Designing a minibinder for an actinomycete PadR-family regulator

The target, a transcription regulator PadR N-terminal domain-containing protein: MGDEQDRILTNLRKGVLEFCVLSALTSGPGYGRNLAQVLGERGLLASEGTLYPLLSRLRDAGLVDTELTNPADGRQRRYYTLTSAGHTRLAAFRAAWAPFRNTVDDLLETP

The starting 84-residue minibinder: GEEEEEEEEEEEALREYIREQLLEFLRAFKESGFNLKKDFEKIVDDLRDYVYDWSEDAGEEVDKIYDEVLDEVIEELRELVEEQ

The predicted pose of the binder on its target:
């Protein structure tokens, strides 16, 4: 029971996590730990370290840019910001998500 | 004495915890389809970002332990991929 639910949630998260990351970045730049904490608090992330491969892919796809902080007294940190392409992709997801979600909900609740 | 023995046990426990976190990180990259050999430098950069993100505010002594374990894991990974 618990193992099956965890596997189902893992698969559901795979389909949406990219867009949750992009959405979190609309409020401003974020870094890996910050994003992992925000998503983890909402149950969208099972392990903090698994976010970093996704961030790497978003960077490769041009959906986010990065900037290393200028370490004066602290450790360097890579900040992610949403690109124009990232905003466009998030908007496309928002447009598709509501009707998709409604269709799935309708089928699951239909007697 | 006992105080030194307890500090050594606590430090060793921290090193093992950090190592387990870094190995889990590497496993996440493999499970996500990255190739540890082809993508070596990218993975090392991201591993360093991970360590730096998660060791912040820990203090100089703890930061040093994170750095030491990070360097050990990177070198082990380099040896593994170079042997292939």

The target's site centers on a helix bearing G49, Y52, P53 and S56, flanked by E48 and the arginines R33, R57, R75, R77 and R78. The binder meets this helix mainly with aromatic and small side chains, and most of the arginines with acidic ones. All structures and changes in binding here are computed, not measured.

What happens with the binder substitutions W54Y and D63I?

Prediction: Binding is expected to stay about the same, so the starting design is kept. Position 54 trades a hydrogen bond to target Y52 for one to target E48, while I63 touches target R75 without aspartate's salt bridge. The effects may be small or may cancel.

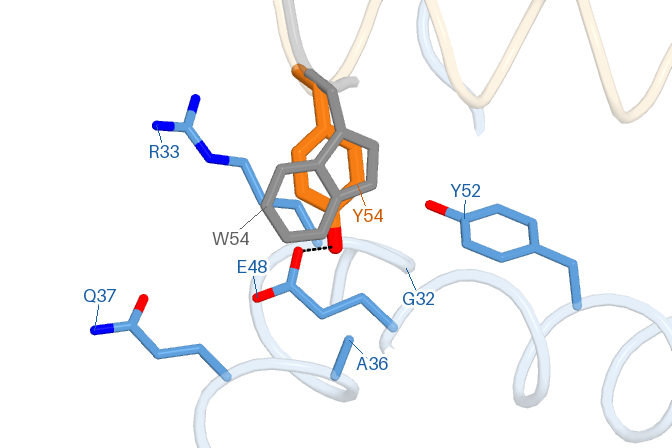
W54Y near target R33, E48 and Y52, with the old side chain gray, the new orange and target residues blue. Only one of the repeated predictions is pictured each time, with dashes for its possible hydrogen bonds; only those that persist from model to model count as bonds in the text.

How do F34T and V51D fare?

Prediction: This variant is predicted to bind far worse. Binder F34 originally lies against target P53 and R57, while V51 only grazes target R75. The variant cannot be placed reliably, so lost ring packing and a poorly accommodated charge are only possible explanations.

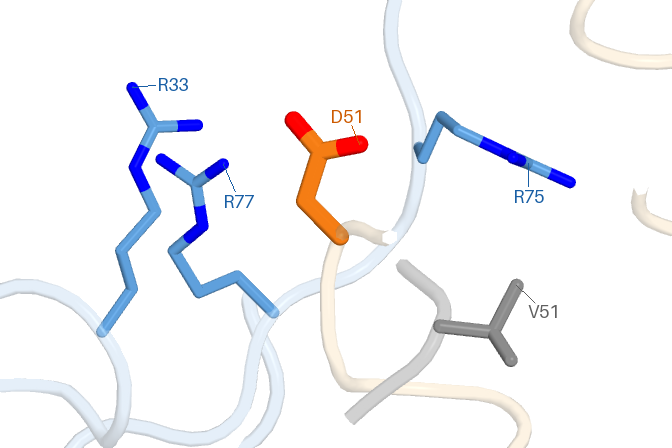
V51D, overlaid on the earlier pose, near target R33, R75 and R77.

What about D53R with D67E?

Prediction: The pair is strongly disfavored by the calculation, and no dependable bound arrangement emerges. In the starting design, D53 hydrogen-bonds to the backbone of target G32 and R33, and D67 pairs with target R75. A long, positive arginine plausibly fits badly where a short acid accepts those backbone bonds, though neither substitution is tested alone.

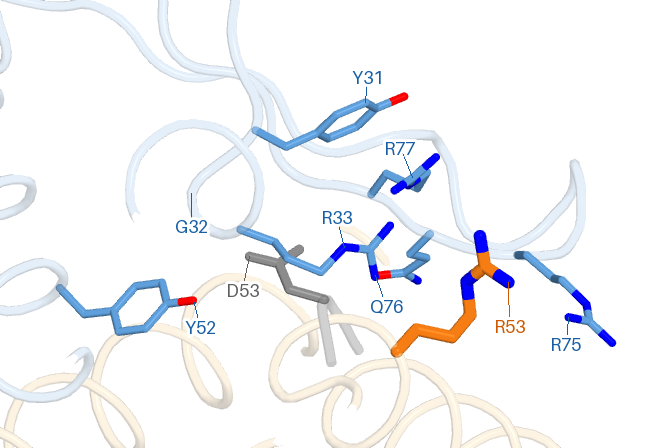
D53R near target G32, R33, Y52 and R77.

What do F25I and E56A do?

Prediction: They are predicted to strengthen binding, and the variant becomes the best design so far. Position 25 moves from target Y52 to G49, and A56 gives up salt bridges to target R33 and R77. Binder A28 gains contact with target P53, and binder F29 and D46 with target S56. Repacking along the helix may outweigh the lost charge pairs, but the credit cannot be divided.

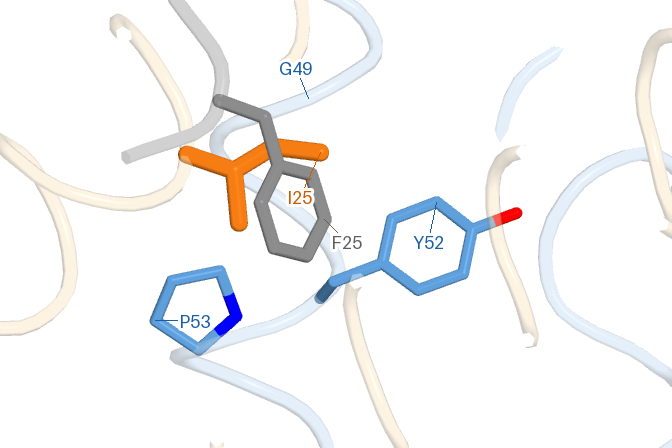
F25I beside target G49, Y52 and P53.

How does adding A56Q and D67S compare?

Prediction: The variant comes out behind in the prediction. Q56 gains a hydrogen bond to target D73, but S67 offers target R75 a hydrogen bond in place of a salt bridge, perhaps the costlier change.

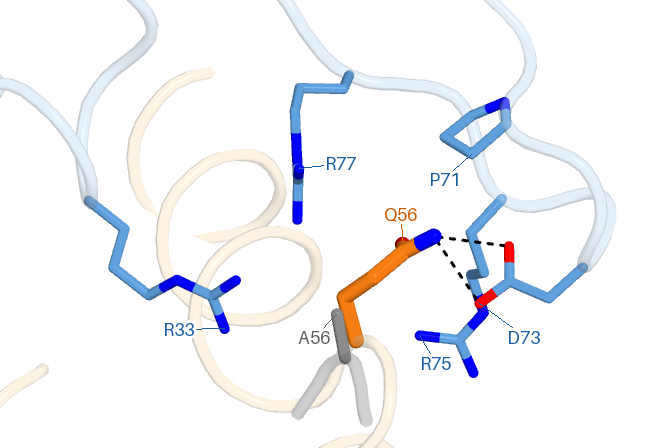
A56Q near target D73, R75 and R77.

What if W54Y is paired with S32A?

Prediction: The pair is expected to help and is carried forward. A32 settles against target P53, which serine only brushes, and its backbone hydrogen-bonds to target R57. Y54 covers less of the target than tryptophan but stays against R33 and hydrogen-bonds to E48. Either substitution could supply the gain.

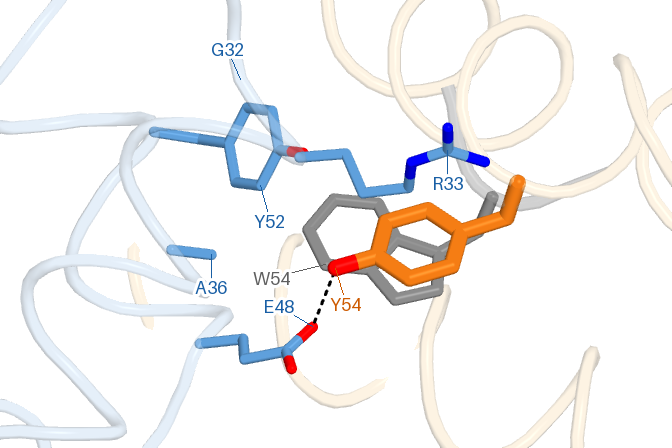
W54Y among target R33, A36, E48 and Y52.

What follows from A28S and Y52G?

Prediction: Binding is predicted to weaken greatly. S28 keeps alanine's packing and adds hydrogen bonds to the backbone of target G49 and T50. Glycine removes the binder ring that rests on target R75 and Q76 and may loosen its helix, making Y52G the likelier cause.

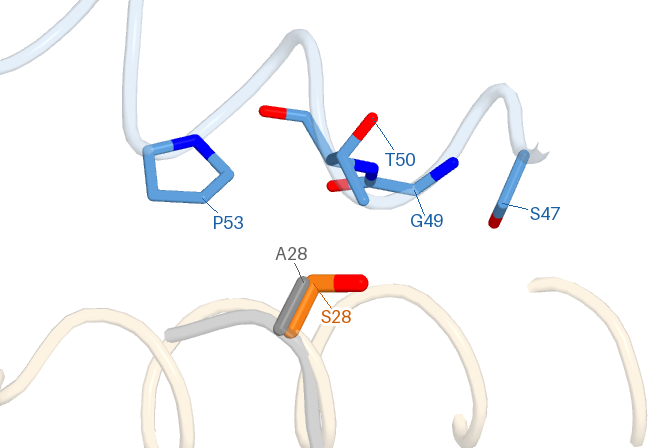
A28S beside target G49, T50 and P53.

Where do G33E and D49E leave the design?

Prediction: They come out about level in the calculation and are not kept. Binder position 33 remains at the fringe of target R57. E49 preserves the salt bridge to target R78 and reaches target Y52 and Y80, but binder Y52 and D53 lose contacts, possibly offsetting this.

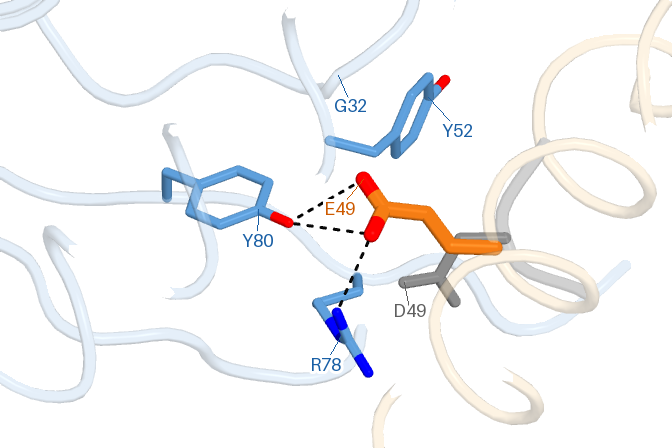
D49E near target Y52, R78 and Y80.

What is the effect of Y54L with D63F?

Prediction: The pair is expected to hurt. L54 still touches target R33 but cannot hydrogen-bond to target E48. F63 stays against target R75, without a negative charge to complement it. Both lose polar chemistry that probably suits these charged neighbors.

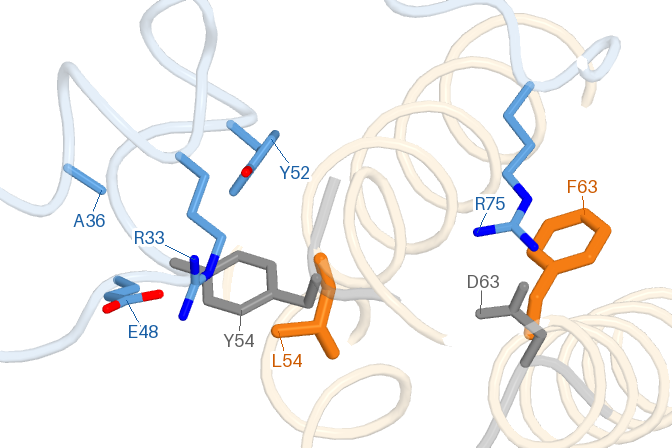
Y54L and D63F with target R33, E48 and R75.

How does Y50S do alone?

Prediction: It is predicted to bind worse. Both side chains contact target Y52, but serine presumably offers that ring too little surface.

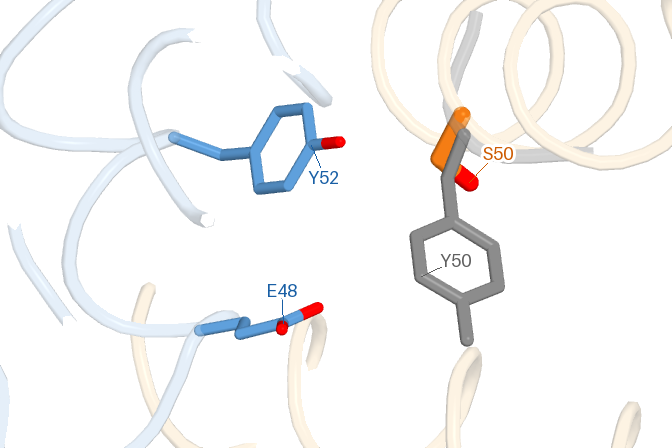
Y50S near target E48 and Y52.

And Y54F alone?

Prediction: It is disfavored by the calculation. The ring lies against target R33 and E48, but the hydrogen bond to E48 disappears. Since only a hydroxyl is removed, that bond probably contributes to tyrosine's advantage.

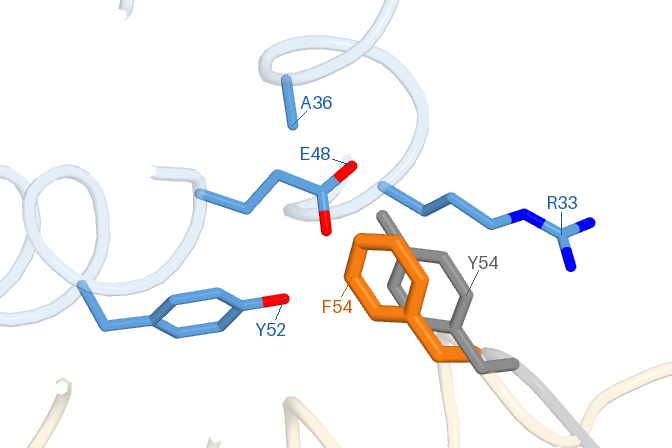
Y54F beside target R33 and E48.

What comes of D49T with D67E?

Prediction: The variant falls far behind in the prediction. T49 reduces the salt bridge with target R78 to a hydrogen bond. E67, though still acidic, has no lasting contact to replace aspartate's bridge to target R75. Losing both pairings likely explains the drop.

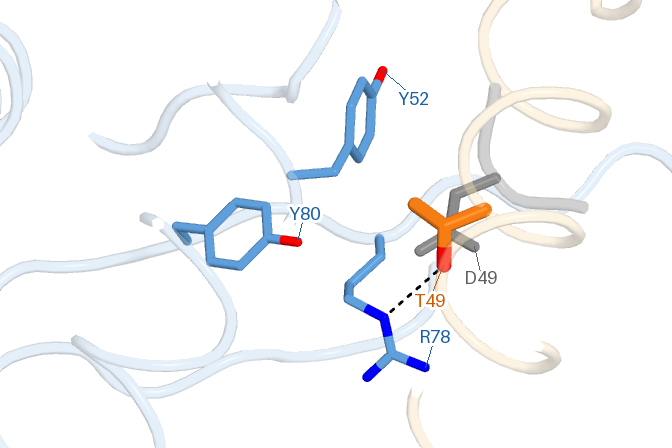
D49T near target Y52, R78 and Y80.

What about the loop substitutions G33I and A56N?

Prediction: They are expected to hurt badly, leaving no trustworthy model of the complex. The original residues scarcely reach target R57 and R77, so contacts do not explain this. The loops may need small residues to keep their shape.

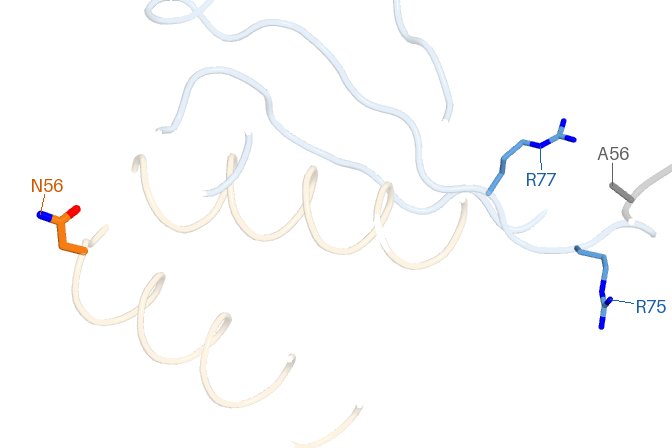
A56N, overlaid on the earlier pose, near target R75 and R77.

What does D46E do?

Prediction: It is predicted to weaken binding. The longer acid leaves target Y52 for S56 and a salt bridge with target R59. That gain apparently fails to repay the packing lost here and at binder F34, Y52 and D53.

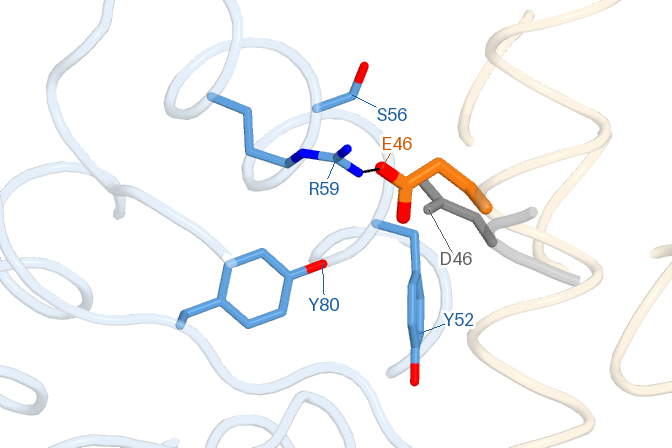
D46E among target Y52, S56 and R59.

How does D46V compare?

Prediction: Predicted binding is essentially unchanged, and the best design so far stands. Valine touches target Y52 as aspartate does, suggesting that the charge is dispensable here.

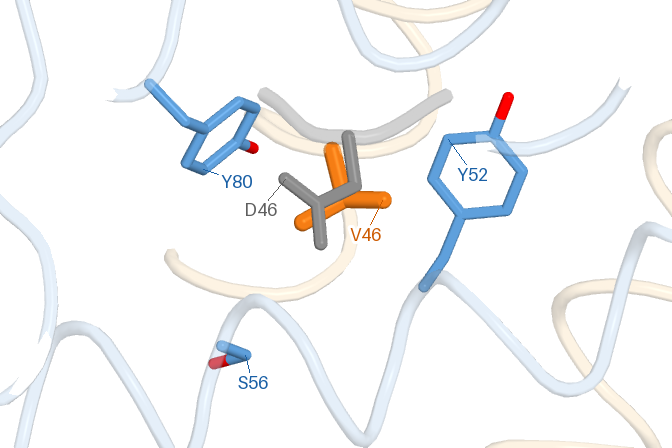
D46V near target Y52, S56 and Y80.

And D46H?

Prediction: It is favored by the calculation and is kept. Histidine holds the contact with target Y52 while adding S56, and binder Y54 gains packing against target E48. Spanning both Y52 and S56 may be the advantage, since aspartate, glutamate and valine each lie against only one.

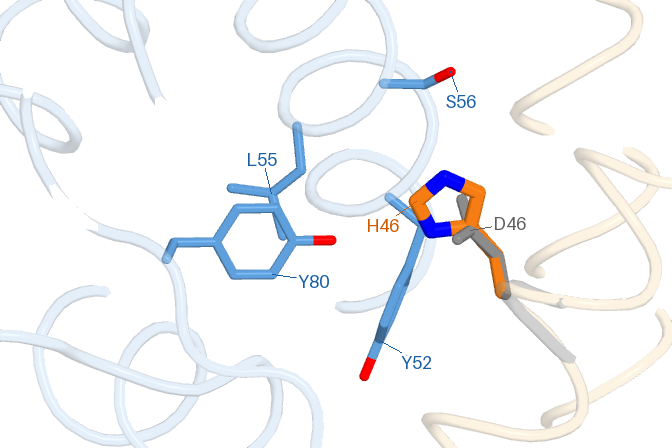
D46H beside target Y52, L55 and S56.

What happens with A28V and S55E?

Prediction: The variant is predicted to bind far worse. V28 adds contact with target T50, and E55 turns a hydrogen bond to target R75 into a salt bridge. These apparent gains do not explain the result, though the larger side chains may crowd the interface.

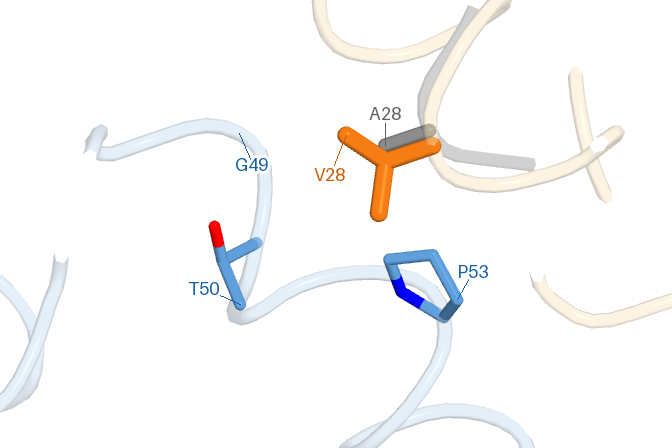
A28V beside target G49, T50 and P53.

The best design overall carries F25I, S32A, D46H, W54Y and E56A, and is predicted to bind far better than the start: GEEEEEEEEEEEALREYIREQLLEILRAFKEAGFNLKKDFEKIVDHLRDYVYDYSADAGEEVDKIYDEVLDEVIEELRELVEEQ

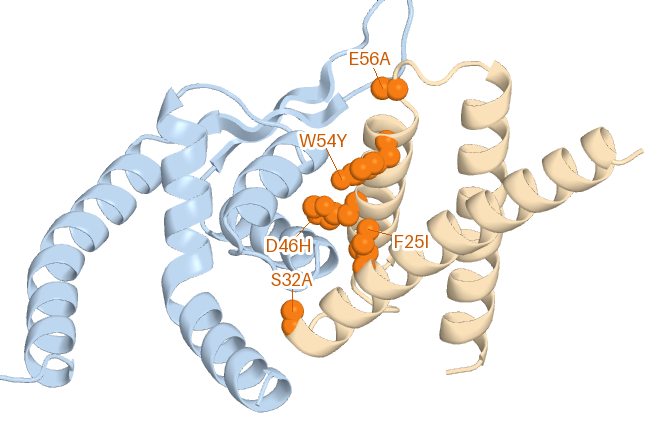
The final complex, with the target pale blue, the binder pale orange and the substituted side chains as orange spheres.

What does this target want from a binder?

Along the target helix from G49 to R57, the predictions favor close, largely nonpolar packing: isoleucine at binder position 25, alanines at 28 and 32, and rings at 29, 34, 46 and 50. Single substitutions give the clearest support to binder H46 across target Y52 and S56, binder Y50 against target Y52, and binder Y54 with its hydroxyl on target E48.

Around the arginines, they favor an acid at binder position 49 for target R78, aspartate at 53 for the backbone of target G32 and R33, and binder Y52, S55, D63 and D67 around target R75. This evidence comes from paired substitutions and is less certain. It suggests avoiding a positive charge at 53, a charge at 51, loss of the rings at 34 and 52, and extra bulk at 28, 55 or 56. An added salt bridge or hydrogen bond does not by itself assure better predicted binding.